Interviewer: The target is a DUF4232 domain-containing protein from Mycobacteroides.

Target sequence: MGGDGAAAEATQQRWQLLDRFSLTHLRRAAVIAVLVVTAAFGGLNQADIGTHISFGAPYENGPLVITPRSLRAVCDPSQVPRTAAAVVKIVKTGQVIALNASIENTSMRTVPFDVPLRKPNYRNTPDNIFELMSPPTSSNYAGVFAEQGPLTNADAISPGKSAEYTIIWTVPKSSSGNEFHIRMHNTELATTKTGAPAYLWRVAPDGGYGDLRASAEGCDKK

Starting binder: SPDPNLTPAQRKRFVKEATEEVARLIEYIKGVLKEQENNPSFDELRKEFERLKKKYEKAKKEKNLEDLRAVNFLLLYLLKQIYRKEDEQQ

Here is the predicted structure of the unmutated complex.
Amino acid sequence: MGGDGAAAEATQQRWQLLDRFSLTHLRRAAVIAVLVVTAAFGGLNQADIGTHISFGAPYENGPLVITPRSLRAVCDPSQVPRTAAAVVKIVKTGQVIALNASIENTSMRTVPFDVPLRKPNYRNTPDNIFELMSPPTSSNYAGVFAEQGPLTNADAISPGKSAEYTIIWTVPKSSSGNEFHIRMHNTELATTKTGAPAYLWRVAPDGGYGDLRASAEGCDKK
Amino acid sequence: SPDPNLTPAQRKRFVKEATEEVARLIEYIKGVLKEQENNPSFDELRKEFERLKKKYEKAKKEKNLEDLRAVNFLLLYLLKQIYRKEDEQQ
């Protein structure tokens, strides 16, 4: 019996489940966790172009290093930046979900958060590198807000800068307890096909991305 | 509660610009929803549109920059929802 830590049938996982110190309830929890991880890594026919993102772990989307910090349901406008707070006050039938993240621009250029996604939209409506993939609603439009600085929109981040951001969605209240699937699209700098000297950030054509799957922390008013 | 870094002149200008931007977006969404006027599956989206128009009128009257920007965001969100529903029905 090989003692290799990469045992083929996840023998290490079954050993942990059989550990006498891990009571039966812990065994069930571990089995569920293994099934979730297996599904996330393509045990259910998912393509392998996505990268799993964990809170606290940096993800490079190309020019940006994005470190998600928390995902929460926002009940108190004071929990978010001022302009986003107005969204919380105005939303009636939905729930604001806020992703807090540290973002660093490691490139030599200003990098916008608003980039074209795969489908055209309303003529002047920007798309965003942050996409809400589920719950299955039409709620994937993200607002990106800097924790400090101007309220005119966190539309770009300067070369070499690191800052804290709050990214918000509105979702149906019935979905607020669900697991959220947030995709962070890879981007690249491209020139126009007409030969004009223009540099445009766009979603990388290889379709690479990072996926965060998490439940939102519930509301807890002080 | 307004942004303390704005001069009165800057705030007045930004309120005017935000008001005009929201007004243009409202007219655009009105046209998009008119194409679906006989489709009851858009009724909840129309109801939300009317609600946001009311919030806009209040924010405009009060010259509330933060509320104008929030309504702008929610109208863009609504437009994305409309487009997704249209795509689902094709």

Designer: Every structure and binding outcome here is a computer prediction, not a measurement.

Interviewer: Is the binder mutation R69Q predicted to strengthen or weaken binding?

Designer: To strengthen it, so this becomes the reference, the best design so far. In helix 3, R69 lies against target T152, whereas glutamine hydrogen-bonds to target T83. Binder L6 also reaches target P150, and binder E66 touches target T83 and forms a salt bridge with target R82. The gain may come from these neighbours as much as from glutamine itself.

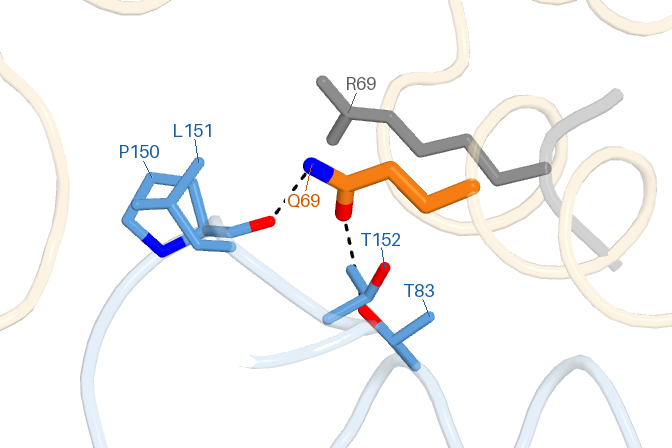
R69Q near target T83 and T152, with the old side chain gray, the new one orange and target residues blue. Each close-up shows one of several predicted models, with close polar atoms joined by dashes; the text follows the consensus of the predictions, so the two can differ.

Interviewer: How would R51A change the interaction?

Designer: It would weaken it sharply, by prediction. From helix 2, R51 hydrogen-bonds to the backbone of target I90 and rests against target K92. Alanine has neither the reach nor the donor group, which may be why no reliable pose emerges.

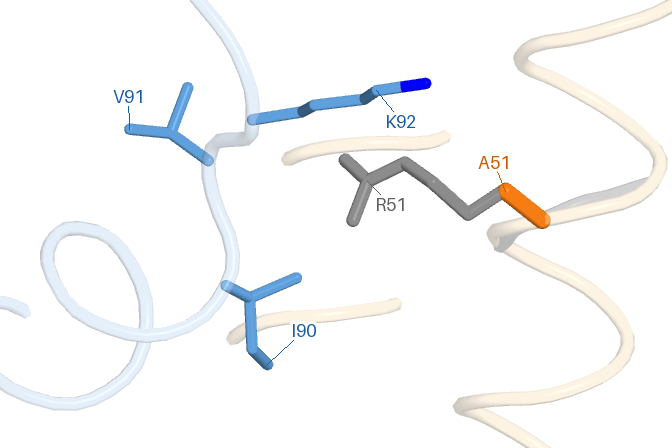
R51A overlaid on the reference pose, near target I90, V91 and K92.

Interviewer: Summarise the binding consequence of S1G.

Designer: Greatly reduced predicted binding, with an uncertain pose. S1, at the tip of the binder's opening loop, has no lasting target contact in the reference, so contacts don't explain this.

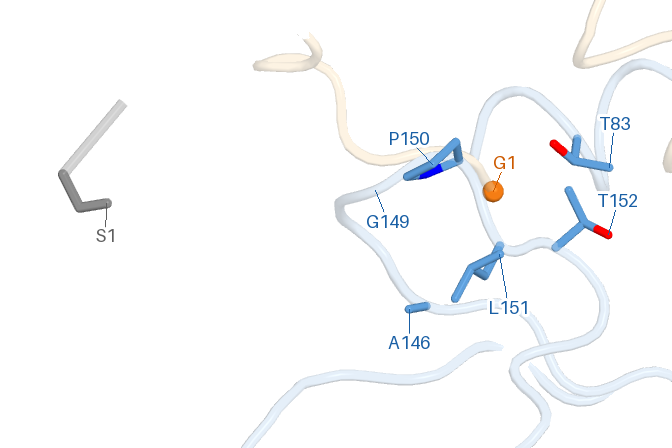
S1G overlaid on the reference pose, near target G149, P150 and L151.

Interviewer: Would Y77R be a stronger or weaker candidate?

Designer: Much weaker, the model suggests. Y77 in helix 3 hydrogen-bonds to target T137 and T170, including the latter's backbone, and leans on target S139. With arginine, the binder can't be placed reliably. A flexible, charged chain probably substitutes poorly for a rigid ring tipped with a hydroxyl.

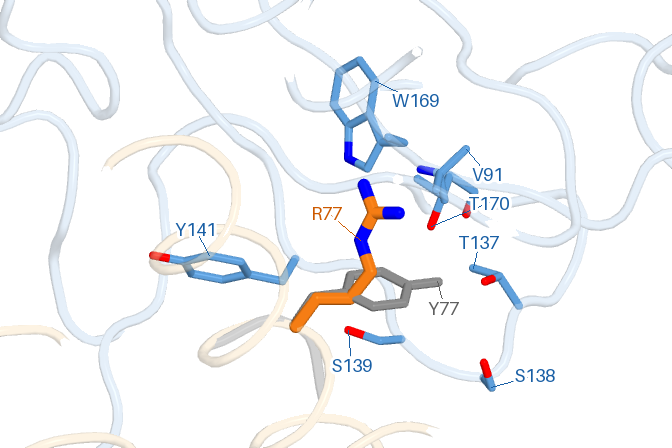
Y77R overlaid on the reference pose, near target T137, S139 and T170.

Interviewer: What's the binding outcome of L52Y?

Designer: A large predicted reduction, with no dependable pose. L52 in helix 2 only grazes target I90. Tyrosine might crowd the binder's own helices, but the contacts don't establish a cause.

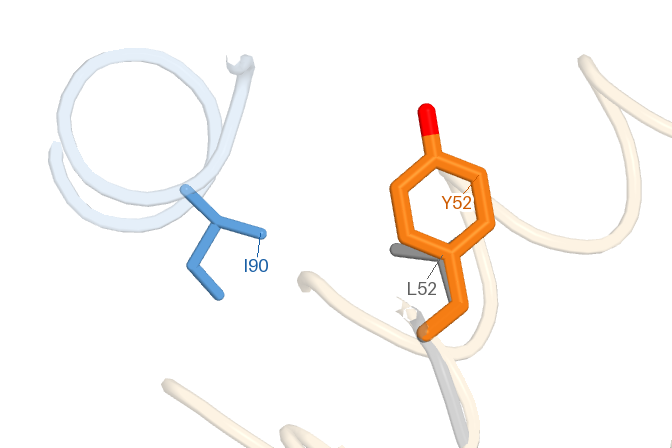
L52Y overlaid on the reference pose, beside target I90.

Interviewer: Is Y83Q expected to strengthen or weaken binding?

Designer: To strengthen it, and it joins R69Q in the reference. Y83 in helix 3 lies against target R123 and T125; glutamine keeps only R123. Binder K80 also loses a hydrogen bond to the backbone of target P126. A smaller polar residue may suit this polar loop, though lost contacts alone don't explain a gain.

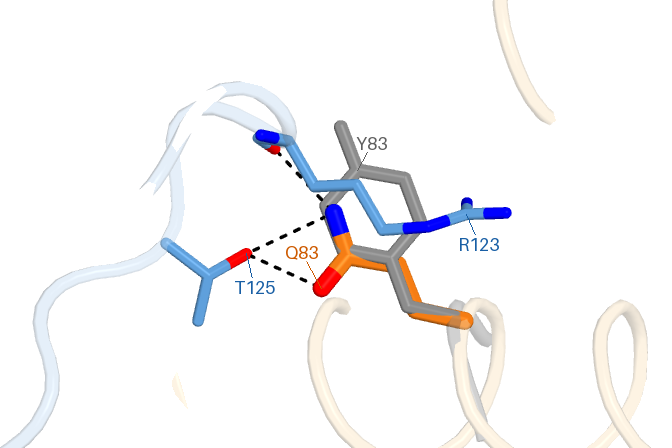
Y83Q near target R123 and T125.

Interviewer: How would L74F change the interaction?

Designer: The prediction is a severe weakening, with no trustworthy pose. L74 in helix 3 nestles against target I90. Phenylalanine is also hydrophobic, so its larger, flatter shape is the likely difficulty.

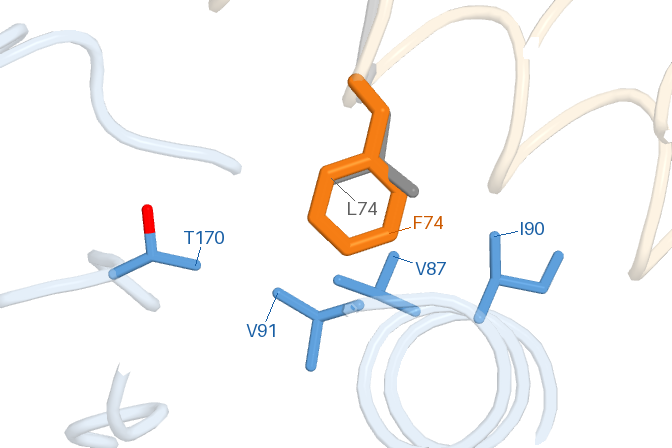
L74F overlaid on the reference pose, near target V87, I90 and V91.

Interviewer: Summarise the consequence of V71A.

Designer: Much poorer predicted binding. V71 in helix 3 just brushes target I90, and alanine makes no consistent contact. That seems too little to explain the drop; valine may also support the binder's fold.

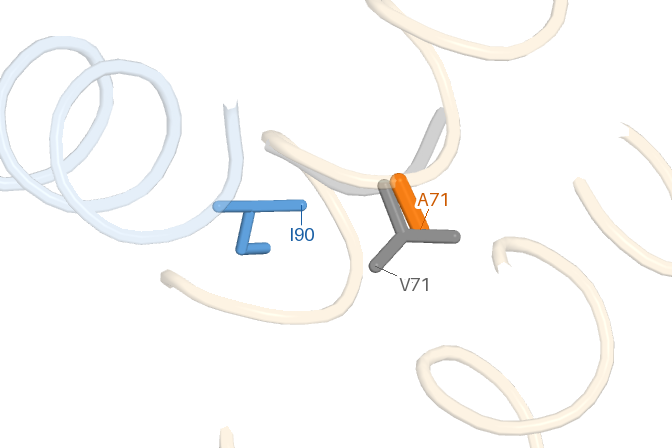
V71A beside target I90.

Interviewer: Would Q81F be a stronger or weaker candidate?

Designer: Far weaker in the model, and its placement is uncertain. Q81 in helix 3 touches and hydrogen-bonds to target S138. Phenylalanine can't make that bond, and its greasy ring probably suits this serine-bearing loop poorly.

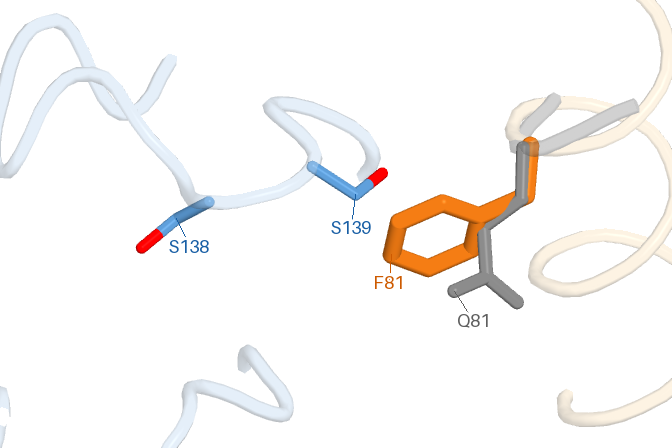
Q81F near target S138 and S139.

Interviewer: What's the outcome of E66R?

Designer: A steep reduction in predicted binding. E66 in helix 3 forms the salt bridge with target R82. Arginine still touches R82, but puts positive charge beside positive charge, plausibly turning attraction into repulsion.

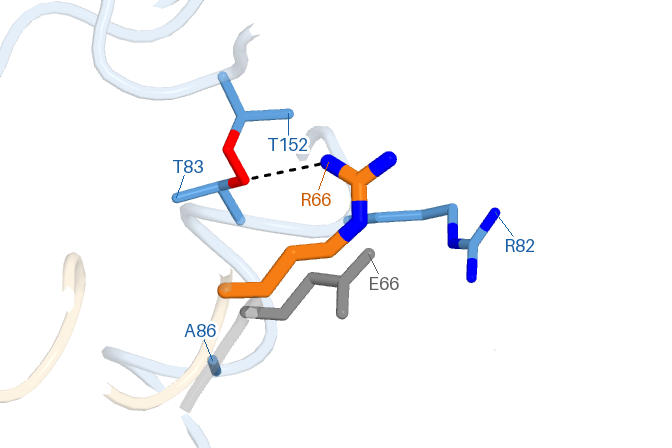
E66R near target R82, T83 and A86.

Interviewer: Is Y28L predicted to strengthen or weaken binding?

Designer: To strengthen it, so the reference takes it on. Y28 in helix 1 only skims target R123 and N124, while leucine settles against R123. That arginine also gains contact with binder V32 and switches its salt bridge from binder D87 to E35. Leucine may let the helix sit more snugly along its hydrocarbon stem.

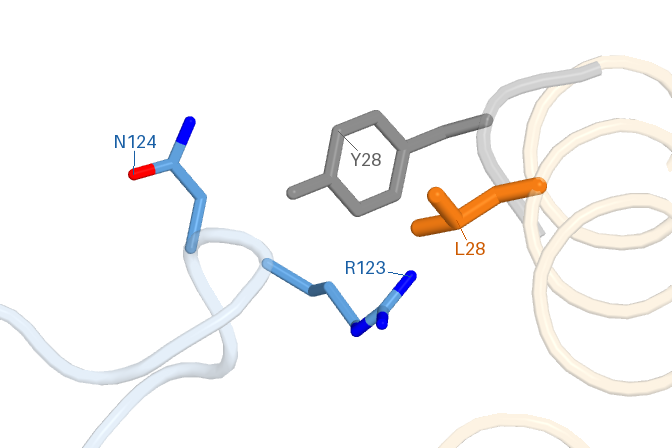
Y28L near target R123 and N124.

Interviewer: How would Q69R and K80D together change the interaction?

Designer: They are predicted to strengthen it, and both enter the reference. By now Q69 hydrogen-bonds to the backbone of target L151 and touches target T152; the restored arginine keeps that bond and lies against L151 instead. In helix 3, K80 has a salt bridge to target D127, a hydrogen bond to the target's P126 backbone and contact with its Y141. Aspartate trades these for contact with target S139.

The binder shifts. Its N5, E48 and F73 gain target P150, T93 and W169, respectively. Its E35 loses the salt bridge to target R123, its Y77 the backbone bond to target T170, and its L79 the contact with target T125. The new seating may be the benefit, but neither mutation can be credited alone.

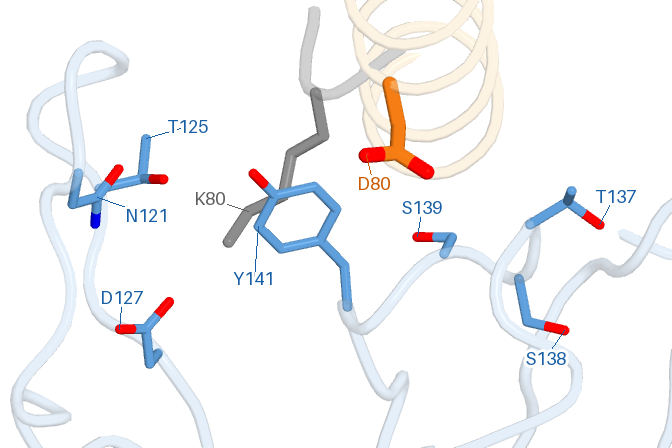
K80D near target D127, S139 and Y141.

Interviewer: Summarise the consequence of Y77V.

Designer: Heavily reduced predicted binding. Y77 now rests on target T170 and V171. Valine instead meets target I90 and Y141, in a different pose. Since arginine also fares badly here, the ring's shape and reach probably matter.

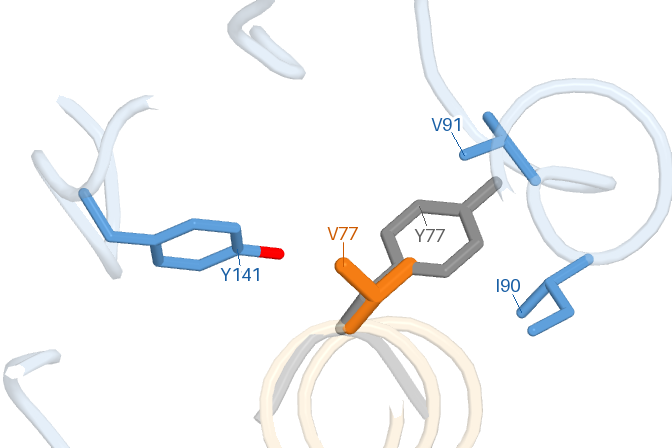
Y77V near target I90, V91 and Y141, with the earlier binder overlaid on the new pose.

Interviewer: Would R84K be a stronger or weaker candidate?

Designer: Neither; it is predicted to be about equivalent, so R84 stays. Late in helix 3, arginine hydrogen-bonds to the backbone of target P136, whereas lysine bonds to the backbone of target T137 and S138. Both touch T137, so either long, positive donor seems to serve.

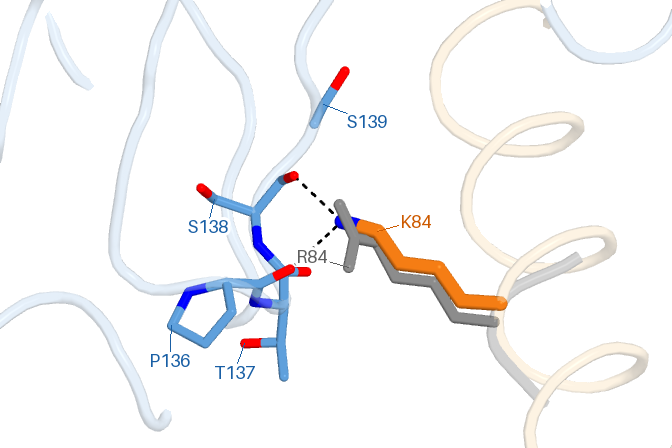
R84K near target P136, T137 and S138.

Interviewer: What's the outcome of A70F?

Designer: A major reduction in computed binding, with no convincing pose. A70 in helix 3 fits against A86 and V87 on a target helix. Where helices approach so closely, there is probably no room for a ring.

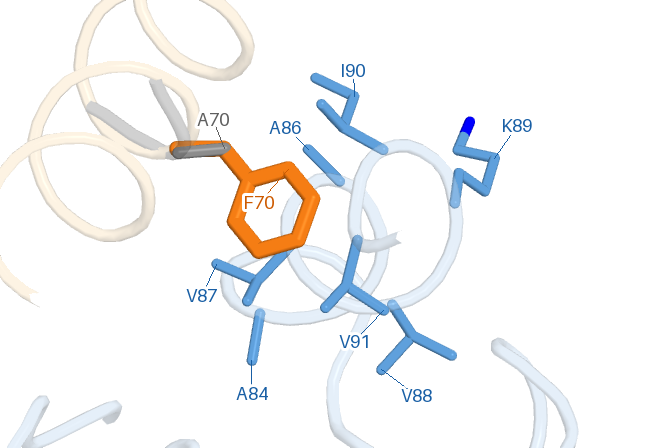
A70F overlaid on the reference pose, near target A86, V87 and I90.

Interviewer: Are R69Q and L76M together predicted to strengthen or weaken binding?

Designer: Neither; predicted binding stays about the same, and the reference stands. Glutamine keeps the bond to target L151's backbone but leans on target T152 instead. In helix 3, methionine touches target Y141 just as leucine does. Binder E66 gains target L151, while binder N5, Y77 and L79 lose target P150, V171 and R123, respectively. Both swaps may be tolerated, or their effects may cancel.

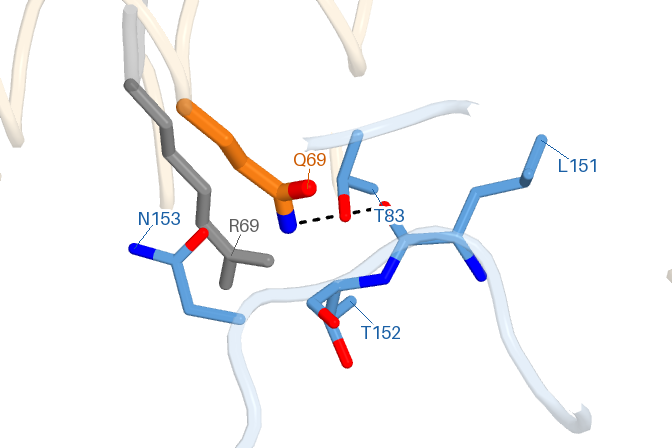
R69Q near target T83, L151 and T152.

Interviewer: How would L74F change the interaction on the current reference?

Designer: It would again weaken predicted binding greatly, so leucine stays. Phenylalanine touches the same target residues as L74 now does, V87, I90 and V91, but the binder moves. Its D80 and Q81 gain hydrogen bonds to target S139 and S138, while its N5, E48 and D67 lose target P150, T93 and I90. The ring probably pushes the binder out of its better fit.

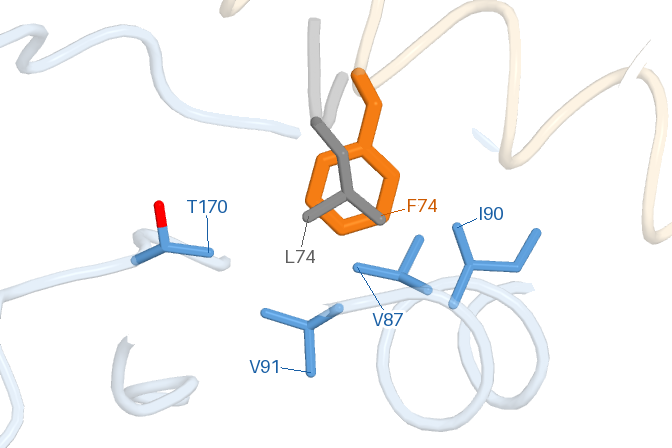
L74F overlaid on the reference pose, near target V87, I90 and V91.

Interviewer: Which design comes out best?

Designer: The one from the Q69R and K80D step. It differs from the start by Y28L, K80D and Y83Q, with position 69 back to arginine. It is predicted to bind far better, with a confidently modelled interface.

Final binder: SPDPNLTPAQRKRFVKEATEEVARLIELIKGVLKEQENNPSFDELRKEFERLKKKYEKAKKEKNLEDLRAVNFLLLYLLDQIQRKEDEQQ

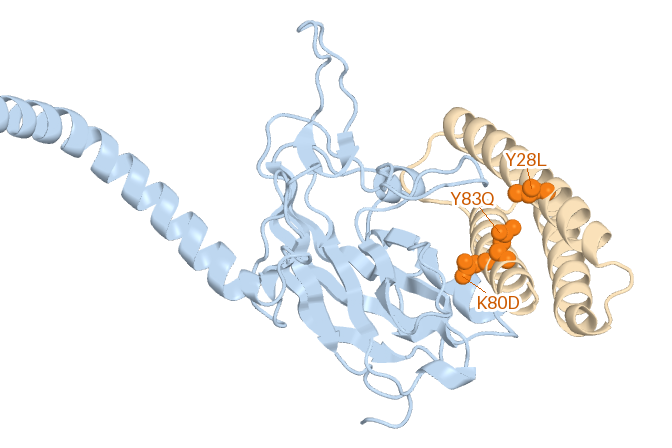
The final complex, with the target pale blue, the binder pale orange and side chains changed from the start as orange spheres.

Interviewer: What does this target want from a binder?

Designer: The predictions favor a closely fitted hydrophobic face on helix 3: small A70 and aliphatic L74 against the target's A86 to V91 stretch, and tyrosine at 77 against its T170 and V171. Binder F73, never varied, reaches target V87, Y141, G143, I168 and W169.

Around that face, they favor acidic E66 opposite target R82, R51 reaching the target's I90 backbone, arginine or glutamine at 69 by target L151, and arginine or lysine at 84 by target T137. Near target R123, leucine at 28 and glutamine at 83 are preferred to tyrosines. D80 is supported only alongside R69.

They disfavor phenylalanine at 70, 74 or 81, arginine at 66, arginine or valine at 77, and alanine at 51. Binder S1, L52 and V71 also look worth keeping, although they have little or no target contact.